Single substitutions in a minibinder against thymidylate kinase

An aspartate set in a glycine-rich loop marked the binding site on thymidylate kinase from Paracidovorax citrulli, placing a negative charge on a surface that also offered several arginines and aromatic rings. A 63-residue minibinder was varied against this site one substitution at a time, with each step made on and compared with the baseline, the best design up to that point. All structures and changes in binding described here were computed, and none was measured.

Target sequence: MQRRGWFITFEGIDGAGKSSHIEAVAEALRREGRTVTVTREPGGTPLAETLRSLLLNEAMDALTESLVVFAGRRDHLRSVIAPALVRGEVVLCDRFTDATFAYQGAGRGFDRAVLAQLERITQSGLQEGTDAVLHPHLTLWFDLAPDVAAARLEGARAPDRFEAQPVEFFRRVAQGYADRAAADPGRFARLDADQPREAVRAQLMEILHRRGVLDAAQEGG

Starting binder sequence: MSKEKRKFKVKSKPSQNGEFIVYYALDEDGELEYFTVFYLPAETGELIYKSFDIDDVEEVEEE

Backbone model:
Amino acid sequence: MQRRGWFITFEGIDGAGKSSHIEAVAEALRREGRTVTVTREPGGTPLAETLRSLLLNEAMDALTESLVVFAGRRDHLRSVIAPALVRGEVVLCDRFTDATFAYQGAGRGFDRAVLAQLERITQSGLQEGTDAVLHPHLTLWFDLAPDVAAARLEGARAPDRFEAQPVEFFRRVAQGYADRAAADPGRFARLDADQPREAVRAQLMEILHRRGVLDAAQEGG
Amino acid sequence: MSKEKRKFKVKSKPSQNGEFIVYYALDEDGELEYFTVFYLPAETGELIYKSFDIDDVEEVEEE
């Protein structure tokens, strides 16, 4: 009997710490004989990587940005994520649609109703026997208080009149993630990112064991 | 007293007038732990979040 597939997303502020946790999870799963795809958004296919370059380097209004983000997401889901799940494999994805609601929605102020329509259009029709939106099975939310995040960030050449913008942006983003978690609490697992890396890692591995993603409770390392 | 701050930049340039601004934090070992990139348009001055990853960012030597 084939083991169930897992679609697991990693959400939170940008940084190298989240990447090391993702790699540790992949290694633990591979030690248990799972086939694991580590991927990211925006990106994850040749087309989606091209679109990512445009998202990063071109100025876009919020609707254009959202359309490009979801175009890449559709290709990523259809070409990589959904097929892997059908094969009973694990997908570990650095950010996904929750990030779009948090950053483009709450952060940038783009209309949540439009984002919800794009989610339905792009993420449906990918699983046999259902028109349901393909959601992650588990979203690991690396939650860092916006004031803590702002205090940790340094170094910018922006004029003084813009210093408040990053803090306000992070507050909106944090609320956006909180709203997504409140709407789908069973899918989310919150990690307190204001801890030493080792404590975050221990919490992460415990969540994965409790959720049935990892079979072993405590492996070495 | 204080040494100059370490600085980081995005490897690419925006296609339009403006600049990328990197906000960052270092861990206990002095390595990049967190970062966030904004595009700052020359015309409006309103920061626009851009989702770069660690491989798109590099440290800049002081001028």

In the starting model, the binder's third strand ran past that aspartate, target D14, toward target F169 and F170. Its second strand lay along target residues R152 to A156, and its loops reached target R40, R95 and the stretch from R52 to A59.

The first step introduced T36A in the binder's third strand, and the complex was predicted to become more stable. Threonine had rested against target F170, and alanine kept that contact. The contacts did not explain the gain, although a small side chain without a hydroxyl may have fitted more easily beside the ring. T36A was carried forward.

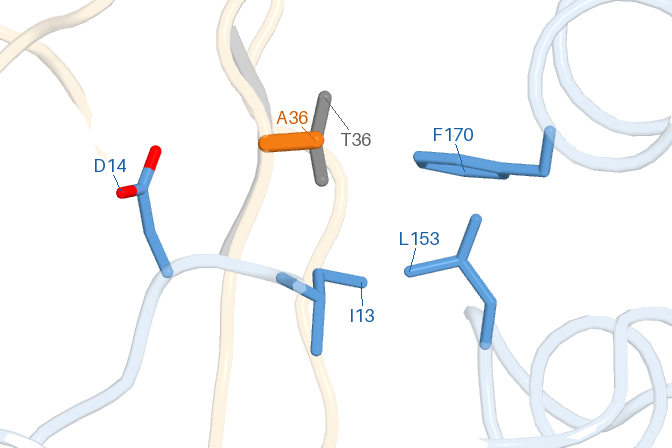
T36A near target I13, D14, L153 and F170, with the old side chain in gray, the new one in orange and target residues in blue. Throughout, dashed lines are the polar contacts of just the one model drawn; the discussion ignores those that don't recur across predictions.

For the A25D variant, altered in the second strand, the computed affinity declined sharply. Alanine had lain against target R152, whereas the variant could not be placed reliably on the target. An aspartate might seem a natural partner for arginine, but the cost of stripping water from its charge perhaps outweighed any attraction. The baseline was kept.

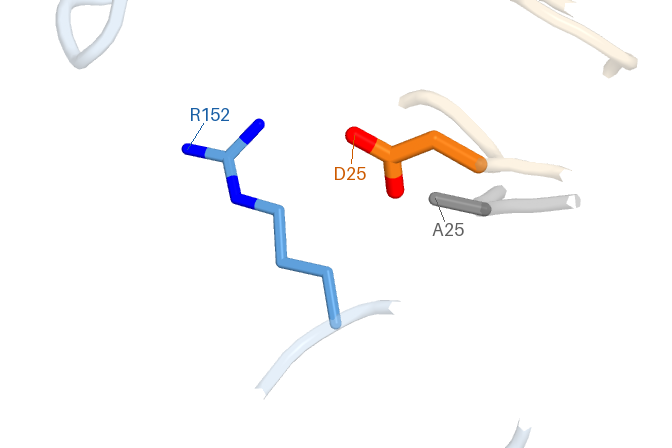
A25D laid onto the earlier design's pose, beside target R152.

The complex formed with the binder bearing A25Y was predicted to be about as tight as the baseline. Tyrosine touched target R152 as alanine had, while binder Y24 lost its packing against target E154 and binder E33 its salt bridge to R152. The position evidently tolerated bulk, suggesting that aspartate had failed through charge rather than size. Alanine was retained.

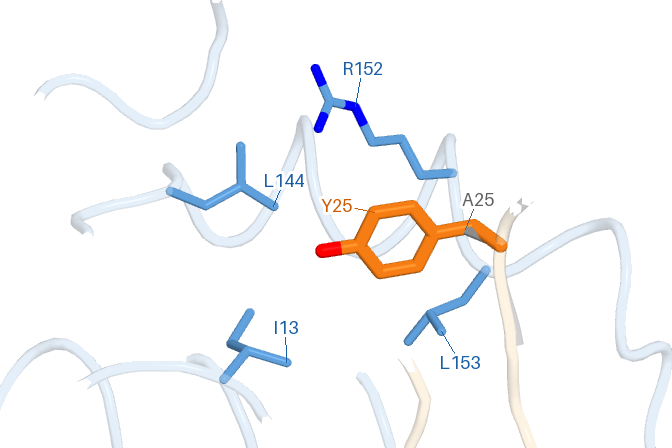
A25Y among target I13, L144, R152 and L153.

With Y39K applied in the third strand, modelled binding was greatly reduced. The tyrosine had leaned on target A59, and the lysine variant yielded no dependable arrangement of the complex. A flexible, charged chain was presumably a poor replacement for a broad ring there, though that contact alone hardly accounted for so large a loss. The substitution was dropped.

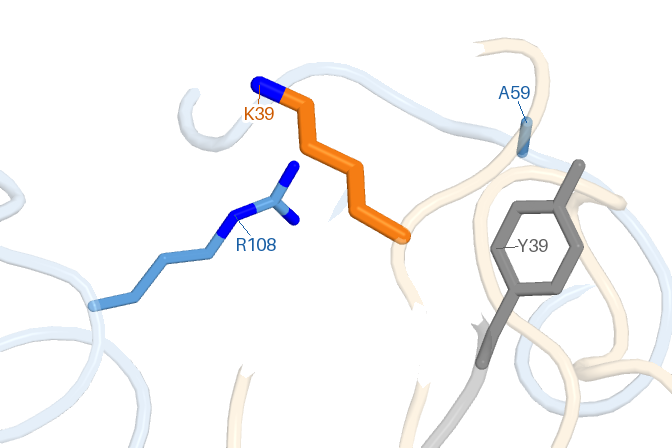
Y39K superimposed on the earlier design's pose, with target A59 and R108.

The computed effect of Y24E, in the second strand, was unfavorable. Glutamate kept the tyrosine's contact with target E154, and backbone hydrogen bonds appeared from it to E154 and from binder L26 to target R152. However, binder E33 lost its backbone bond to target A16, and binder Y34 left target I13 and L144. Closer pairing along one strand may have come at the expense of its neighbor, and Y24 stayed.

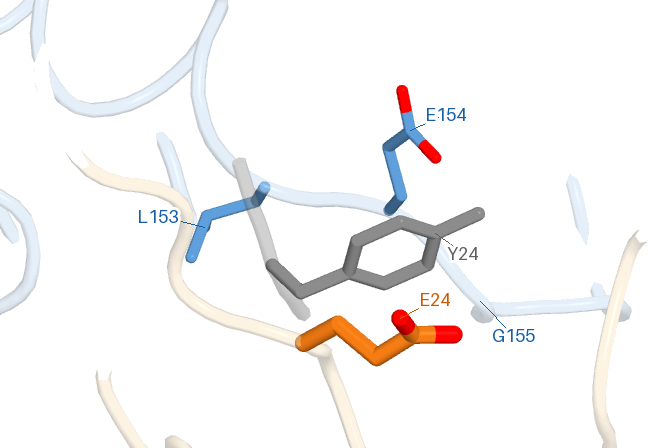
Y24E alongside target L153, E154 and G155.

In terms of predicted binding, F38A in the third strand was a setback from the baseline. Phenylalanine had nestled against target P166, F169 and F170, a nonpolar cluster well suited to an aromatic ring, while alanine made no lasting contact. The backbone hydrogen bonds from binder G45 and L47 to target Q165 also disappeared. New contacts from binder Y23 and L47 to target F162 apparently did not compensate, and the variant was set aside.

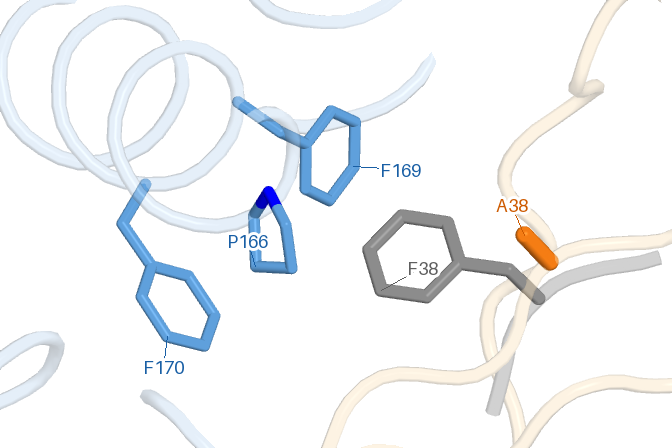
F38A facing target P166, F169 and F170.

Once the binder acquired K50F, in the loop after the third strand, the complex was expected to be far less stable. Lysine had donated hydrogen bonds to the backbone of target L55 and E58 while lying against L56. No trustworthy placement emerged for the variant, plausibly because a phenyl ring could offer nonpolar surface but no replacement for those bonds. Lysine was kept.

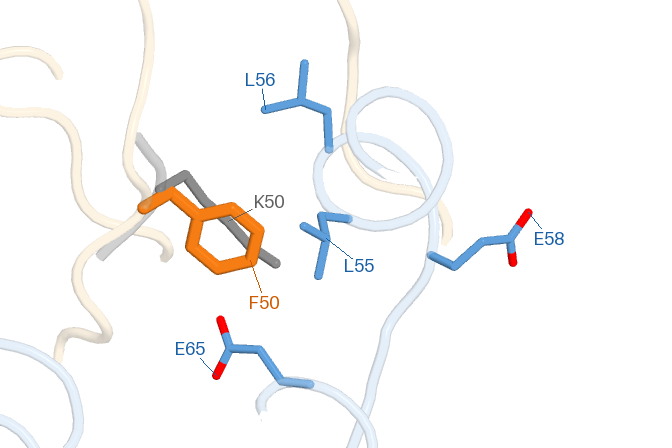
K50F with target L55, L56, E58 and E65.

For the F38S variant, the predicted affinity fell steeply. The model did not settle on a bound arrangement, leaving no new contacts to compare with the ring's packing against target P166, F169 and F170. Serine, like alanine, was probably too short to reach them, and its polarity may have added a further penalty. The baseline stood.

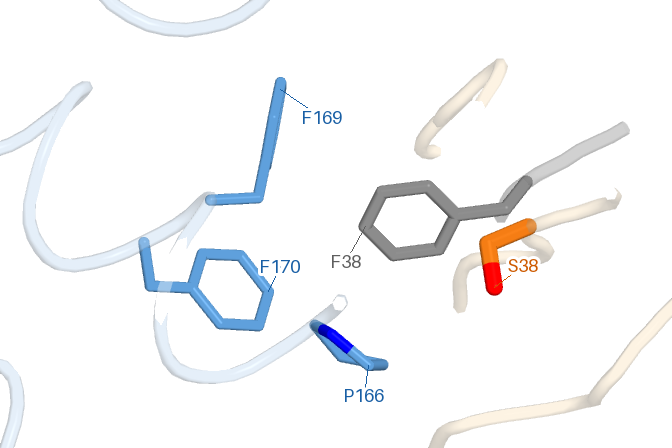
F38S overlaid on the earlier design's pose, near target P166, F169 and F170.

The modelled complex with the binder bearing F38V was looser than the baseline. Valine held no consistent contact with the cluster that phenylalanine had touched, and the bonds from binder G45 and L47 to target Q165 were again lost. Together, the three replacements suggested that nonpolar character was insufficient without the reach of the ring, so F38 remained.

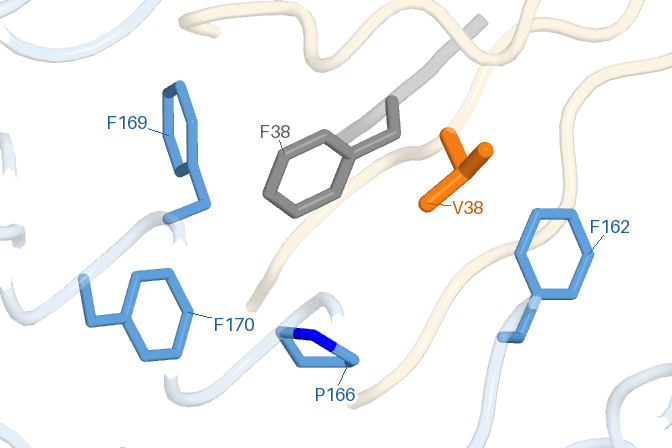
F38V beside target F162, P166, F169 and F170.

With Y49R applied in the loop after the third strand, predicted binding was much weaker. Tyrosine had hydrogen-bonded to target D14 and R95 while resting against Y103 and F169. Arginine kept both aromatic neighbors and formed a salt bridge with D14, but the link to R95 vanished, as did the binder's backbone bonds to target Q165. A positive charge near R95 was probably unwelcome despite the new ion pair, and it was not adopted.

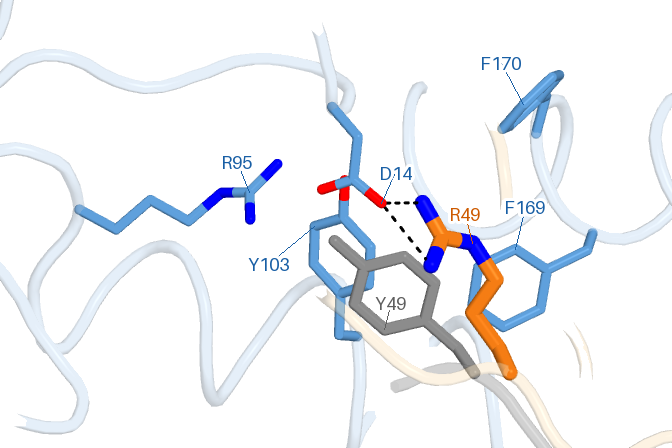
Y49R amid target D14, R95, Y103, F169 and F170.

The calculated effect of Y34D, in the third strand, was strongly favorable. Tyrosine had contacted target I13, L144 and R152, whereas aspartate hydrogen-bonded to the backbone of target G15, despite lying near the like charge of D14. Backbone amides in glycine-rich loops often cradle anions, which may explain the gain. Binder E33 lost its bonds to target A16 and R152, but binder F20, E28 and A36 gained contacts with target L56, R197 and D14, respectively, so a wider adjustment may also have helped. Y34D joined T36A in the baseline.

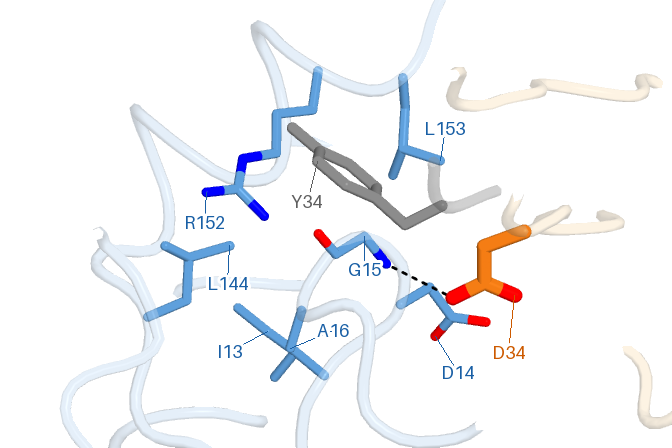
Y34D with target I13 to A16, L144, R152 and L153.

In terms of modelled binding, E33S at the adjacent strand position was a move backward. Glutamate had by then been lying against target G17, and serine found no steady partner. Binder D34 gained a hydrogen bond to the G17 backbone, but binder F20 and E28 lost their recent contacts with target L56 and R197. The longer, acidic side chain seemed to help seat this region and was retained.

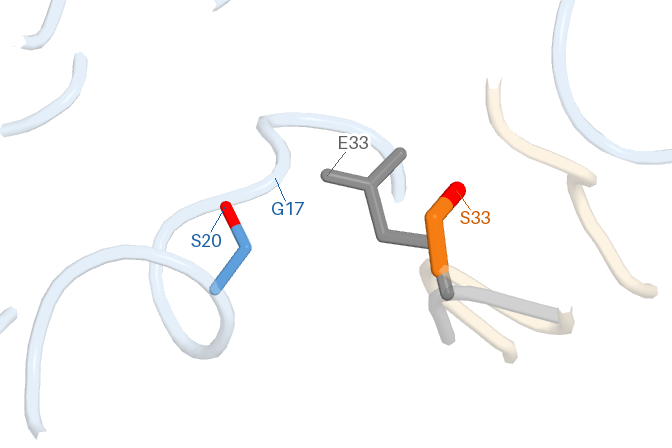
E33S next to target G17 and S20.

When the binder took on the loop substitution F52A, the complex was predicted to be more stable. Phenylalanine had only grazed target R52 and L56, and alanine just brushed L56. Elsewhere, binder Y23 gained contact with target G155 and binder D34 with target D14, while binder Y24, E28 and A36 each gave up a contact. These exchanges offered no clear explanation, although removing a little-used ring may have let the loop settle. F52A was carried forward.

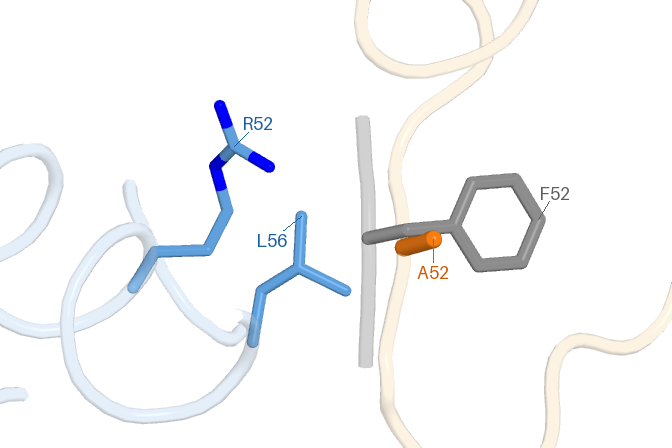
F52A near target R52 and L56.

For the F35V variant, in the third strand, the computed affinity held roughly steady. Phenylalanine had made only glancing contact with target D14 and L153, and valine remained at the fringe of D14. Some contacts shifted elsewhere, including a salt bridge gained between binder D53 and target R52, but the ring appeared to contribute little. The baseline was unchanged.

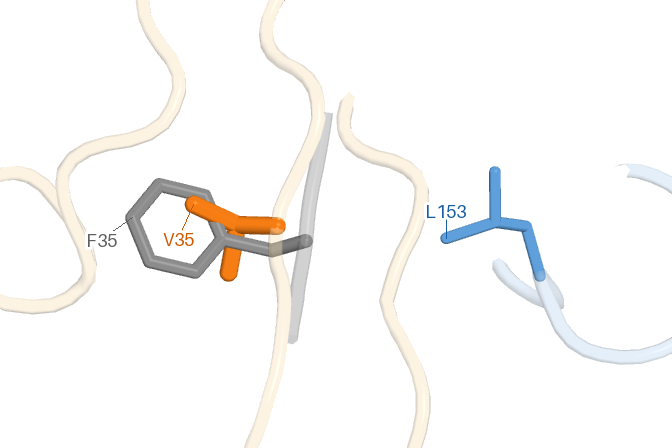
F35V beside target L153.

The complex with the binder bearing Y49F was predicted to be looser than the baseline. Phenylalanine preserved the packing against target D14, Y103 and F169 but lacked the hydroxyl that had bonded to D14 and R95. Read alongside Y49R, this pointed to the value of a neutral group able both to donate and to accept hydrogen bonds between opposite charges. Tyrosine stayed.

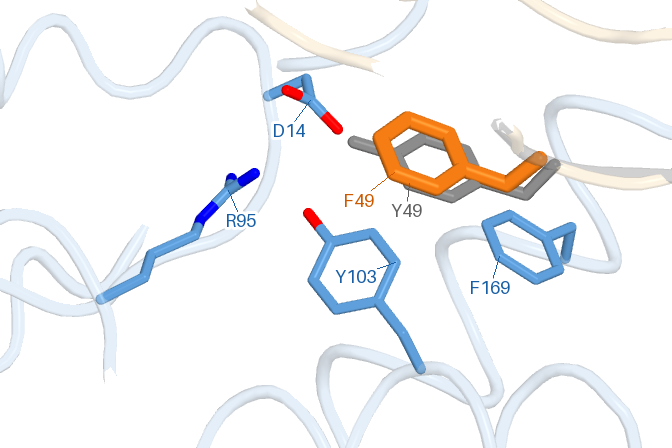
Y49F among target D14, R95, Y103 and F169.

With L40K applied in the third strand, expected binding was essentially maintained. Lysine lay against target F162 as leucine had, presumably using its hydrocarbon stem while leaving its charge in water. It offered no clear advantage and was not carried forward.

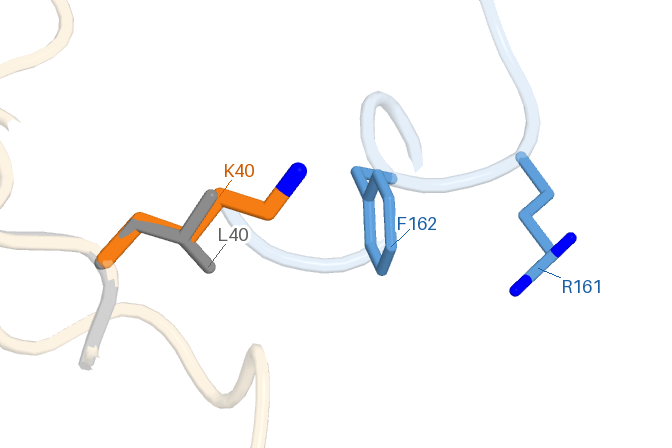
L40K next to target R161 and F162.

The best design overall combined T36A, Y34D and F52A. Its predicted binding was far better than that of the starting binder, and its interface was modelled with confidence.

Final binder sequence: MSKEKRKFKVKSKPSQNGEFIVYYALDEDGELEDFAVFYLPAETGELIYKSADIDDVEEVEEE

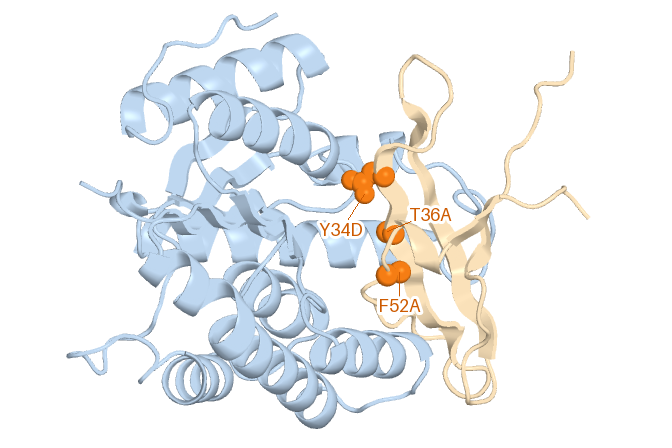
The whole final complex, with the target in pale blue, the binder in pale orange and the side chains that differ from the start as orange spheres.

Overall, the predictions favored a binder with aspartate at position 34 against the backbone of target G15, phenylalanine at 38 against target P166, F169 and F170, tyrosine at 49 bridging target D14 and R95, and lysine at 50 reaching the backbone of target L55 and E58. They also preferred small alanines at binder positions 36 and 52, and the retention of Y24, E33 and Y39. Binder positions 25, 35 and 40 tolerated tyrosine, valine and lysine, respectively, without benefit. The changes to avoid were acids at 24 or 25, serine at 33, smaller side chains at 38, lysine at 39, and replacements at 49 or 50 that gave up their hydrogen bonds.